Researcher: The target is a DUF5615 family PIN-like protein from Bacteroidota: MKILFDQNISFRLVNRVKDIFPLAHQVREVGIENFSDREIWLYAQKENYIIVTFDSDFYDFSVIWGQPPKIILIKSFNQTSDNIEGLLRKHLKTIHAFSEDEELACLEIIDRASKK

The starting antibody Fv, numbered sequentially along each chain, is: VH: QVQLVQSGAEVKKPGSSVKVSCKASGGTSSRYLVSWVRQAPGQGLEWMGWILSTAGITNYAQKFQGRVIITADESSNTAYMELNSLKSEDTAVYYCAKEDAQKHKIGDVIFINFKIIWGQGTMVTVSS VL: DIVLTQTPLSLPVSLGDQASISCRSSQSLVQSNGITYLHWYLQKPGQSPKLLIYKVSNRASGVPDRFSGSGSGTDFTLKISRVEAEDLGVYFCSQKNEGGELTFGAGTKLELK

Predicted structure:
């Protein structure tokens, strides 16, 4: 599966998860860091990426147009690379099942431990 | 289960306006898409436009641009369609339809797909 | 502007017959992602439309396997292998374009001979 990380997610995280997501890129790596959220959504649709993001705007696009692209929305107040990597590794089997489902549009990953 | 309940039938004179309501019950969502579709007697379905409720973003079919106003009230879970400058050819059943989020929570993850749900329809008759 | 043309507009049948309904688009419905957002609805008398088939060939939940959809590009077909009384009504094809705009066919009335 191809994963596209939103600009808000550190490129250091992308490098650290290459063992589980070898086709992962961040928007800066593909030269679309200046695109609007709508343009990023269309790019991911065209290039067959799943978008990983904190931004609910991608959920809105999914409501209007559906999948593809599929959206993984991370709900966490702790957005450090260590924590987000831990969430992705914890839910890796779930993410694979989500990516292969023909109907699912969005996956929300909820980090209850991140409350400050 | 979410249900959409529309306002009752209306009889209107040419040149007047109508405002049809569409209330979602049985569940609440902070983000939803509501479309409006009409059906003249003995004819097919005609899309009028939609609203994305939280953002207030609308998209109107070109035929209705300038005559239709679609709004939403989040506090009451109600969408509205107002059609102005009514003509006899606006006589139709008016439907609302919602893209409803179907959520399956398993521990700390929620799986989501979308399913369209239709209101019962509202007959609007335009006659002198 | 996408136009969907359905044929026939009326399809008289006997129960147990096979039925076939055509939907033709004025332009290709294949979007930039390679997906075709062509759907089929059934509207029974006095009821709102109900989704039968989405994305050309996928049956919605609870739709019997006697319903099948096929086609590509501009030409699409809905088939009912054995018509039952509950299948009577008006069938519509629809599409949603990349801008989120919907278009419907004029409908095909499936009715008893």
């Amino acid at each position: 599966m191809k994963i596209l990380f939103d600009q808000n997610i550190s490129f250091r995280l992308v490098n650290r998860v290459k063992d589980i997501f070898p086709l992962a890129h961040q928007v800066r790596e593909v030269g679309i860091e200046n695109f609007s959220d709508r343009e990023i959504w269309l790019y991911a649709q065209k290039e067959n990426y799943i978008i990983v993001t904190f931004d609910s705007d991608f959920y809105d696009f999914s409501v209007i147009w559906g999948q593809p692209p599929k959206i993984i929305l991370i709900k966490s107040f702790n957005q450090t690379s260590d924590n987000i990597e831990g969430l992705l590794r914890k839910h890796l089997k779930t993410i694979h099942a989500f990516s292969e489902d023909e109907e699912l549009a969005c996956l929300e990953i909820i980090d209850r431990a991140s409350k400050k | 289960q979410v249900q959409l309940v529309q306002s009752g039938a209306e009889v209107k004179k040419p040149g007047s306006s109508v405002k049809v309501s569409c209330k979602a019950s049985g569940g609440t969502s902070s983000r939803y898409l509501v479309s409006w579709v009409r059906q003249a007697p003995g004819q097919g379905l005609e899309w009028m436009g939609w609203i994305l409720s939280t953002a207030g973003i609308t998209n109107y079919a070109q035929k209705f641009q300038g005559r239709v106003i679609i709004t939403a009230d989040e506090s009451s879970n109600t969408a509205y369609m107002e059609l102005n400058s009514l003509k006899s050819e606006d006589t139709a059943v008016y439907y609302c339809a919602k893209e409803d989020a179907q959520k399956h929570k398993i521990g700390d993850v929620i799986f989501i797909n979308f399913k369209i749900i239709w209101g019962q329809g509202t007959m609007v008759t335009v006659s002198s | 502007d996408i136009v969907l043309t359905q044929t026939p507009l009326s399809l008289p049948v006997s129960l147990g017959d096979q039925a076939s309904i055509s939907c033709r688009s004025s332009q290709s419905l294949v979007q930039s992602n390679g997906i075709t957002y062509l759907h089929w609805y059934l509207q029974k008398p006095g009821q709102s439309p109900k989704l039968l088939i989405y994305k050309v060939s996928n049956r919605a939940s609870g739709v019997p396997d006697r319903f099948s959809g096929s086609g590509s590009g501009t030409d699409f077909t809905l088939k009912i292998s054995r018509v039952e009384a509950e299948d009577l009504g008006v069938y519509f094809c629809s599409q949603k374009n990349e801008g989120g705009e919907l278009t419907f066919g004029a409908g095909t009335k499936l009715e008893l001979k």

Where does it sit?

Modeller: Heavy-chain CDR-H3 runs along the target's Ala105–Ile110 strand. Both chains meet the target's Ser56–Trp65 helix, and the light chain also reaches target Arg38, Gln45 and Pro68. All structures and outcomes here are model predictions, untested by experiment.

Researcher: With the starting design as template, is binding preserved, improved or reduced following heavy-chain Thr54→Ser and Phe114→Glu with light-chain Gly100→Ala?

Modeller: Greatly reduced, in the prediction, with no reliable pose. Heavy-chain Phe114 originally nestles among target Tyr59, Ser62, Val63, Ala105 and Cys106, while the other two positions contribute little contact. A charge in that largely nonpolar pocket is the likeliest problem, though the swaps come together.

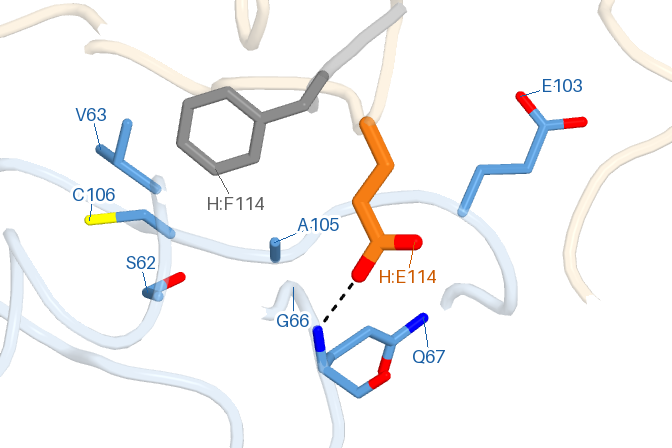
Heavy-chain Phe114→Glu near target Ser62, Val63, Ala105 and Cys106, with the old side chain gray, the new one orange and target residues blue. Throughout, dashed lines are the polar contacts of just the one model drawn; the text counts only contacts that most of the models share.

Researcher: Does heavy-chain Phe114→Ala with light-chain Gly100→Ser help or hurt?

Modeller: It hurts predicted binding badly, again leaving the pose uncertain. Alanine brings no charge but cannot fill the ring's space, so lost packing may be enough to explain it.

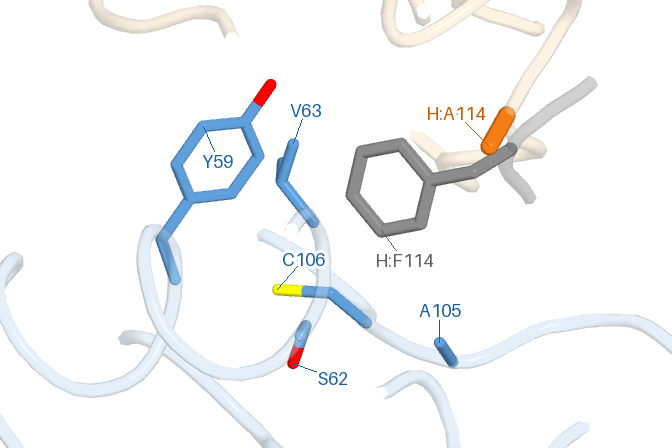
Heavy-chain Phe114→Ala with target Tyr59, Ser62, Val63, Ala105 and Cys106.

Researcher: After heavy-chain Lys103→Gln and Ile110→Val with light-chain Gly100→Ala, how well does this antibody bind?

Modeller: Probably better than before, and this design becomes the template. Light-chain Ala100 rests against target Trp65, which glycine only grazes, and light-chain Tyr37 joins it. Heavy-chain Val110 keeps the backbone pairing with target Glu108, and its packing shifts there from target Ile110. Heavy-chain Gln103 gives up a faint contact with target Tyr59. Better cover of the tryptophan may help, but no swap is isolated.

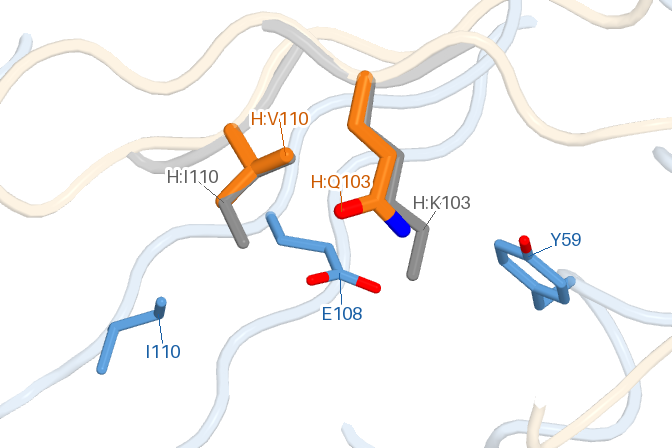
Heavy-chain Ile110→Val and Lys103→Gln with target Tyr59, Glu108 and Ile110.

Researcher: Does heavy-chain Phe114→Glu with light-chain Ser32→Glu improve binding?

Modeller: No, it is predicted to make binding much worse. Heavy-chain Glu114 abandons the pocket for target Gly66, Gln67 and Glu103, and heavy-chain Val109 loses some packing. Light-chain position 32 has no lasting contact either way. New hydrogen bonds apparently cannot replace the buried ring.

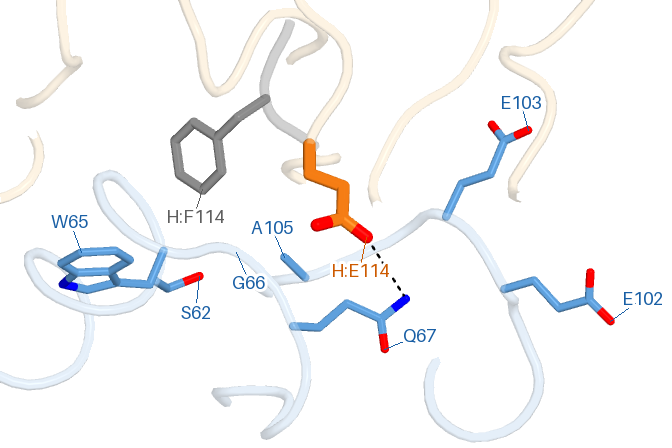
Heavy-chain Phe114→Glu with target Ser62, Gly66, Gln67, Glu103 and Ala105.

Researcher: Is binding preserved, improved or reduced following light-chain Tyr37→Arg and Glu98→Leu?

Modeller: Improved, the model predicts, and both swaps enter the template. Like tyrosine, light-chain Arg37 hydrogen-bonds to target Gln45 and lies against Trp65, but it also reaches the backbone of Trp65 and Pro68. Its long side chain, with several donors, suits exposed carbonyls. Light-chain Leu98 makes a backbone hydrogen bond to target Arg38, which the template's glutamate only brushes, and light-chain Ser32 now engages target Gln45 and Lys46. The credit belongs to the pair.

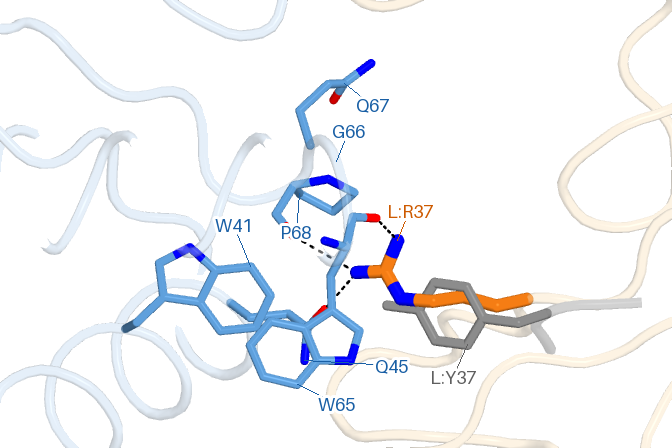
Light-chain Tyr37→Arg with target Trp41, Gln45, Trp65 and Pro68.

Researcher: Does heavy-chain Leu52→Ser and Glu99→Leu with light-chain Asn33→Gln help or hurt?

Modeller: It hurts considerably, by prediction. Heavy-chain position 52 trades packing on target Asp60 for Ile64, while position 99 stays at the fringe of target Val63. Light-chain Gln33 adds packing but loses asparagine's hydrogen bond to target Asn48, and light-chain Ser32 and Arg37 lose theirs to target Gln45. These changes don't single out a cause.

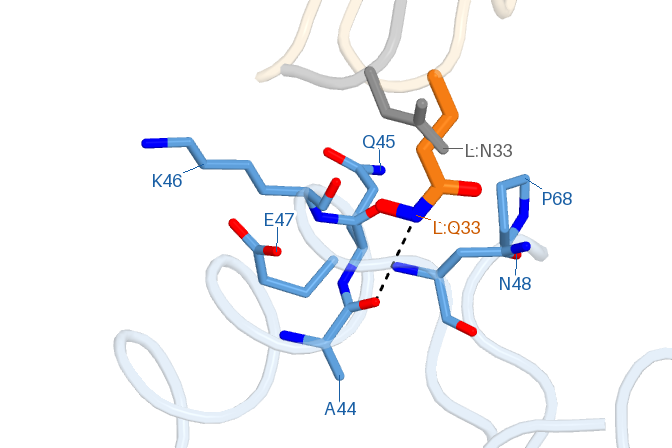
Light-chain Asn33→Gln with target Gln45, Lys46 and Asn48.

Researcher: After light-chain Asn33→Gly and Leu98→Glu, how well does it bind?

Modeller: Probably about as well as before, so the template stands. Gly33 gives up hydrogen bonds to target Gln45 and Asn48, suggesting they are dispensable. Glu98 keeps the backbone bond to target Arg38 and adds one to Trp65; such bonds need no particular side chain.

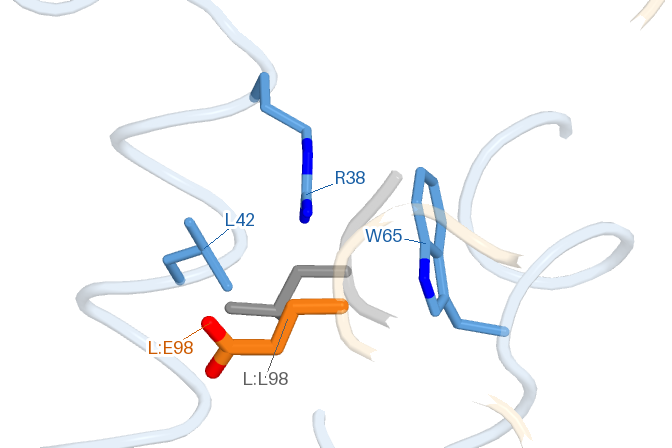
Light-chain Leu98→Glu with target Arg38, Leu42 and Trp65.

Researcher: Does light-chain Arg37→Ile with Tyr54→Arg improve binding?

Modeller: No, predicted binding is worse. Ile37, short and nonpolar, loses arginine's contacts with target Gln45, Trp65 and Pro68. At framework position 54, arginine turns a marginal contact with target Glu103 into a salt bridge, which seemingly fails to compensate.

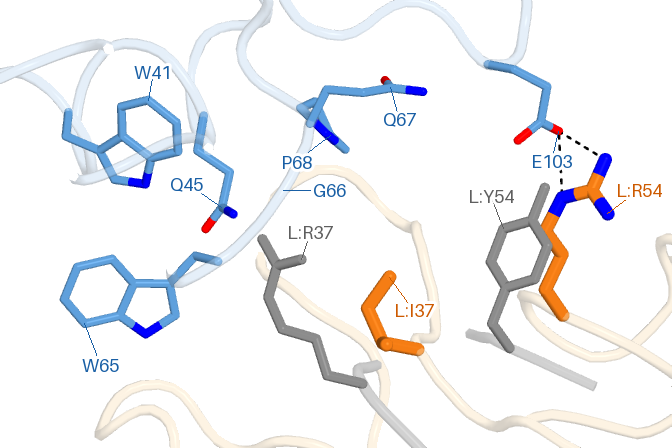
Light-chain Arg37→Ile and Tyr54→Arg with target Gln45, Trp65, Pro68 and Glu103.

Researcher: Is binding preserved, improved or reduced following heavy-chain Asp108→His and Val109→Asn?

Modeller: Sharply reduced, according to the model. His108 loses aspartate's salt bridges to target Lys90 and Arg112 and its backbone pairing with target Ile110. Asn109 hydrogen-bonds to target His91 but gives up valine's packing against target Thr94, Leu107 and Ile109. Either loss could loosen this end of the paired strand.

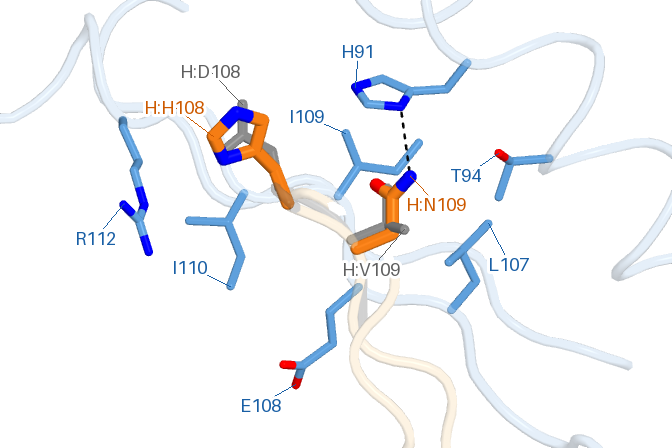
Heavy-chain Asp108→His and Val109→Asn with target His91, Thr94, Leu107, Ile109, Ile110 and Arg112.

Researcher: Does light-chain Ser32→Asn with Tyr54→Asn help or hurt?

Modeller: Neither, in the prediction, and the template is unchanged. Asn32 keeps serine's contacts with target Gln45 and Lys46 and adds a hydrogen bond to the Leu42 backbone, while light-chain Arg37 loses its bond to Gln45. These may cancel. Asn54 drops only a slight contact with target Glu103.

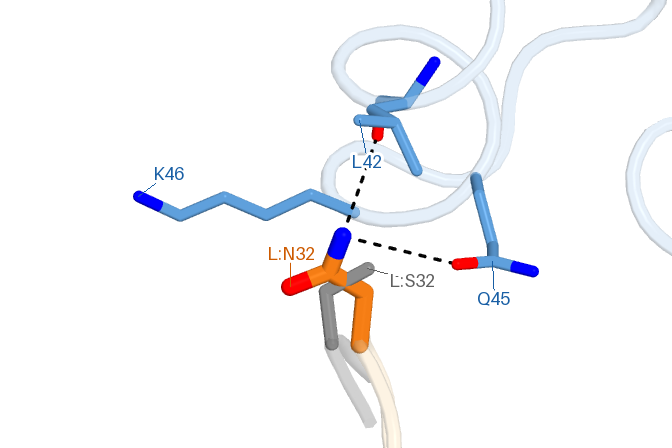
Light-chain Ser32→Asn with target Leu42, Gln45 and Lys46.

Researcher: After heavy-chain Leu52→Ile with light-chain Asn33→Gly, how well does it bind?

Modeller: Probably much as the template does, so neither swap is kept. Heavy-chain Ile52 retains leucine's size, greasiness and contact with target Asp60, and also reaches Ile64. Light-chain Gly33 again sheds hydrogen bonds without evident cost.

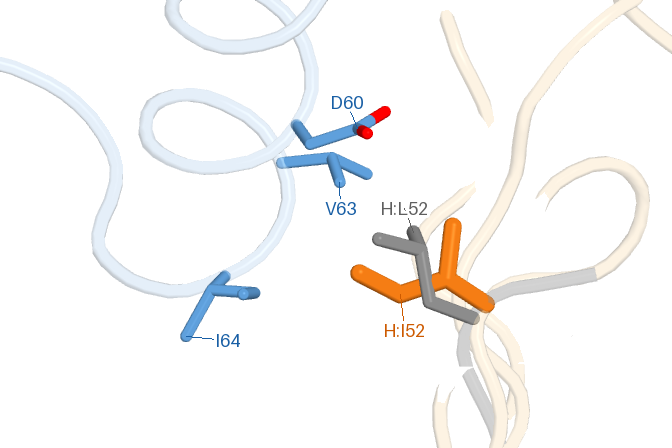
Heavy-chain Leu52→Ile with target Asp60, Val63 and Ile64.

Researcher: Does heavy-chain Val110→Thr with light-chain Asn33→Gly and Arg37→Tyr improve binding?

Modeller: No, it's predicted to be roughly neutral, and the template stays. Heavy-chain Thr110, β-branched like valine, loses packing on target Glu108 but keeps the backbone pairing. Light-chain Gly33 again makes only glancing contact. Light-chain Tyr37 lacks arginine's bonds to the target backbone yet, unlike isoleucine, still meets target Gln45 and Trp65, which may be what matters.

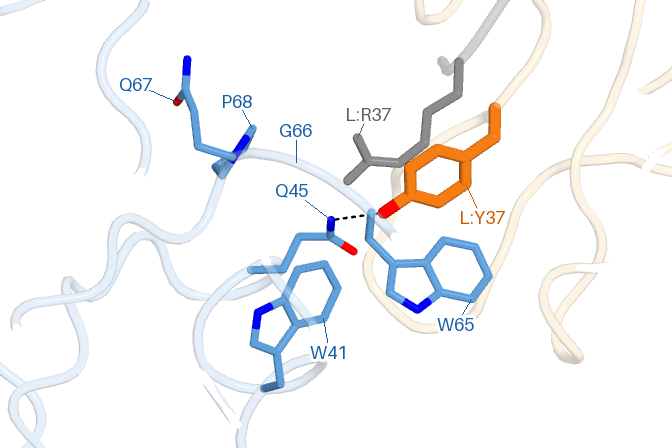
Light-chain Arg37→Tyr with target Trp41, Gln45, Trp65 and Pro68.

Researcher: Is binding preserved, improved or reduced following heavy-chain Arg31→Lys and Ile112→Phe?

Modeller: Markedly reduced, the model suggests. Lys31 keeps the salt bridge to target Asp60 but loses packing on Tyr59. Phe112 retains the contacts with target Ala105, Cys106 and Glu108 and adds Tyr59, while heavy-chain Val110 and Phe114 each lose a contact. The ring may crowd its neighbours, but the contacts hardly explain so large a drop.

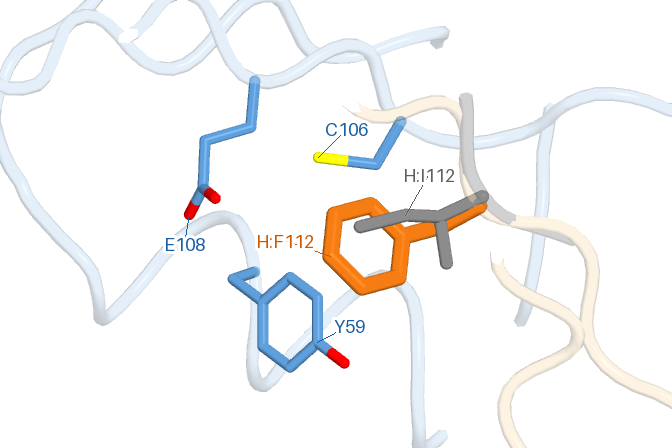
Heavy-chain Ile112→Phe with target Tyr59, Cys106 and Glu108.

Researcher: Does heavy-chain Val110→Ile with light-chain Ala100→Gly help or hurt?

Modeller: Neither, as modelled, so the template holds. Heavy-chain Ile110 keeps the backbone pairing with target Glu108 and packs against target Ile110 instead. Light-chain Gly100 largely lets go of target Trp65. Both restore starting residues, suggesting that neither earlier swap is essential in this background.

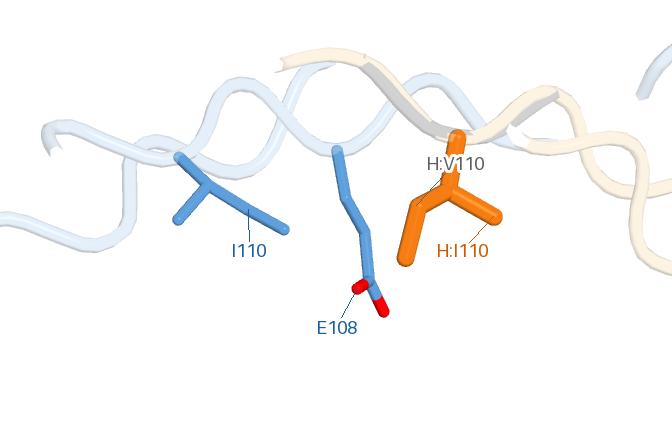
Heavy-chain Val110→Ile with target Glu108 and Ile110.

Researcher: Which design is best overall?

Modeller: The template carrying heavy-chain Lys103→Gln and Ile110→Val with light-chain Tyr37→Arg, Glu98→Leu and Gly100→Ala. It is predicted to bind far better than the start, with a confidently modelled interface: VH: QVQLVQSGAEVKKPGSSVKVSCKASGGTSSRYLVSWVRQAPGQGLEWMGWILSTAGITNYAQKFQGRVIITADESSNTAYMELNSLKSEDTAVYYCAKEDAQQHKIGDVVFINFKIIWGQGTMVTVSS VL: DIVLTQTPLSLPVSLGDQASISCRSSQSLVQSNGITRLHWYLQKPGQSPKLLIYKVSNRASGVPDRFSGSGSGTDFTLKISRVEAEDLGVYFCSQKNLGAELTFGAGTKLELK

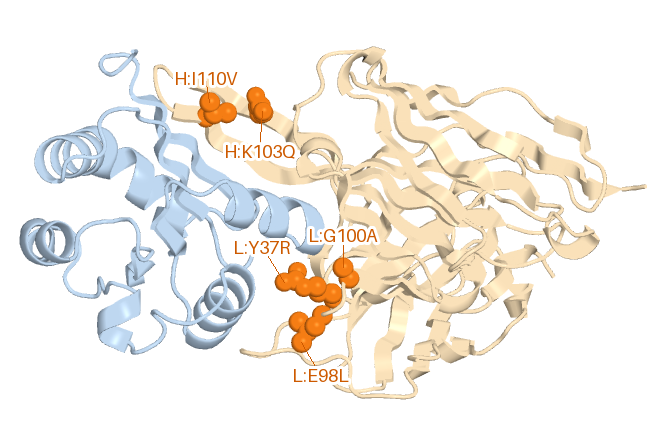
The final complex, with the target pale blue, the antibody pale orange and side chains that differ from the start as orange spheres.

Researcher: What does this target want from a binder?

Modeller: The predictions favor a CDR-H3 that pairs backbone to backbone with the target's Ala105–Ile110 strand. On the heavy chain, that means an acid at 108 facing target Lys90 and Arg112, nonpolar Val109 and Phe111, a β-branched residue at 110, and Phe114 filling the pocket by target Tyr59 and Val63. Keeping heavy-chain Arg31, Ile112 and leucine or isoleucine at 52 looks safest.

On the light chain, they favor arginine or tyrosine at 37, able both to cover target Trp65 and to hydrogen-bond to Gln45. Positions 32, 33, 98 and 100 accept some variation. Although the evidence comes from combined swaps, the predictions argue against a small or charged residue at heavy-chain 114, and against trading strand pairing or nonpolar packing for an extra polar contact.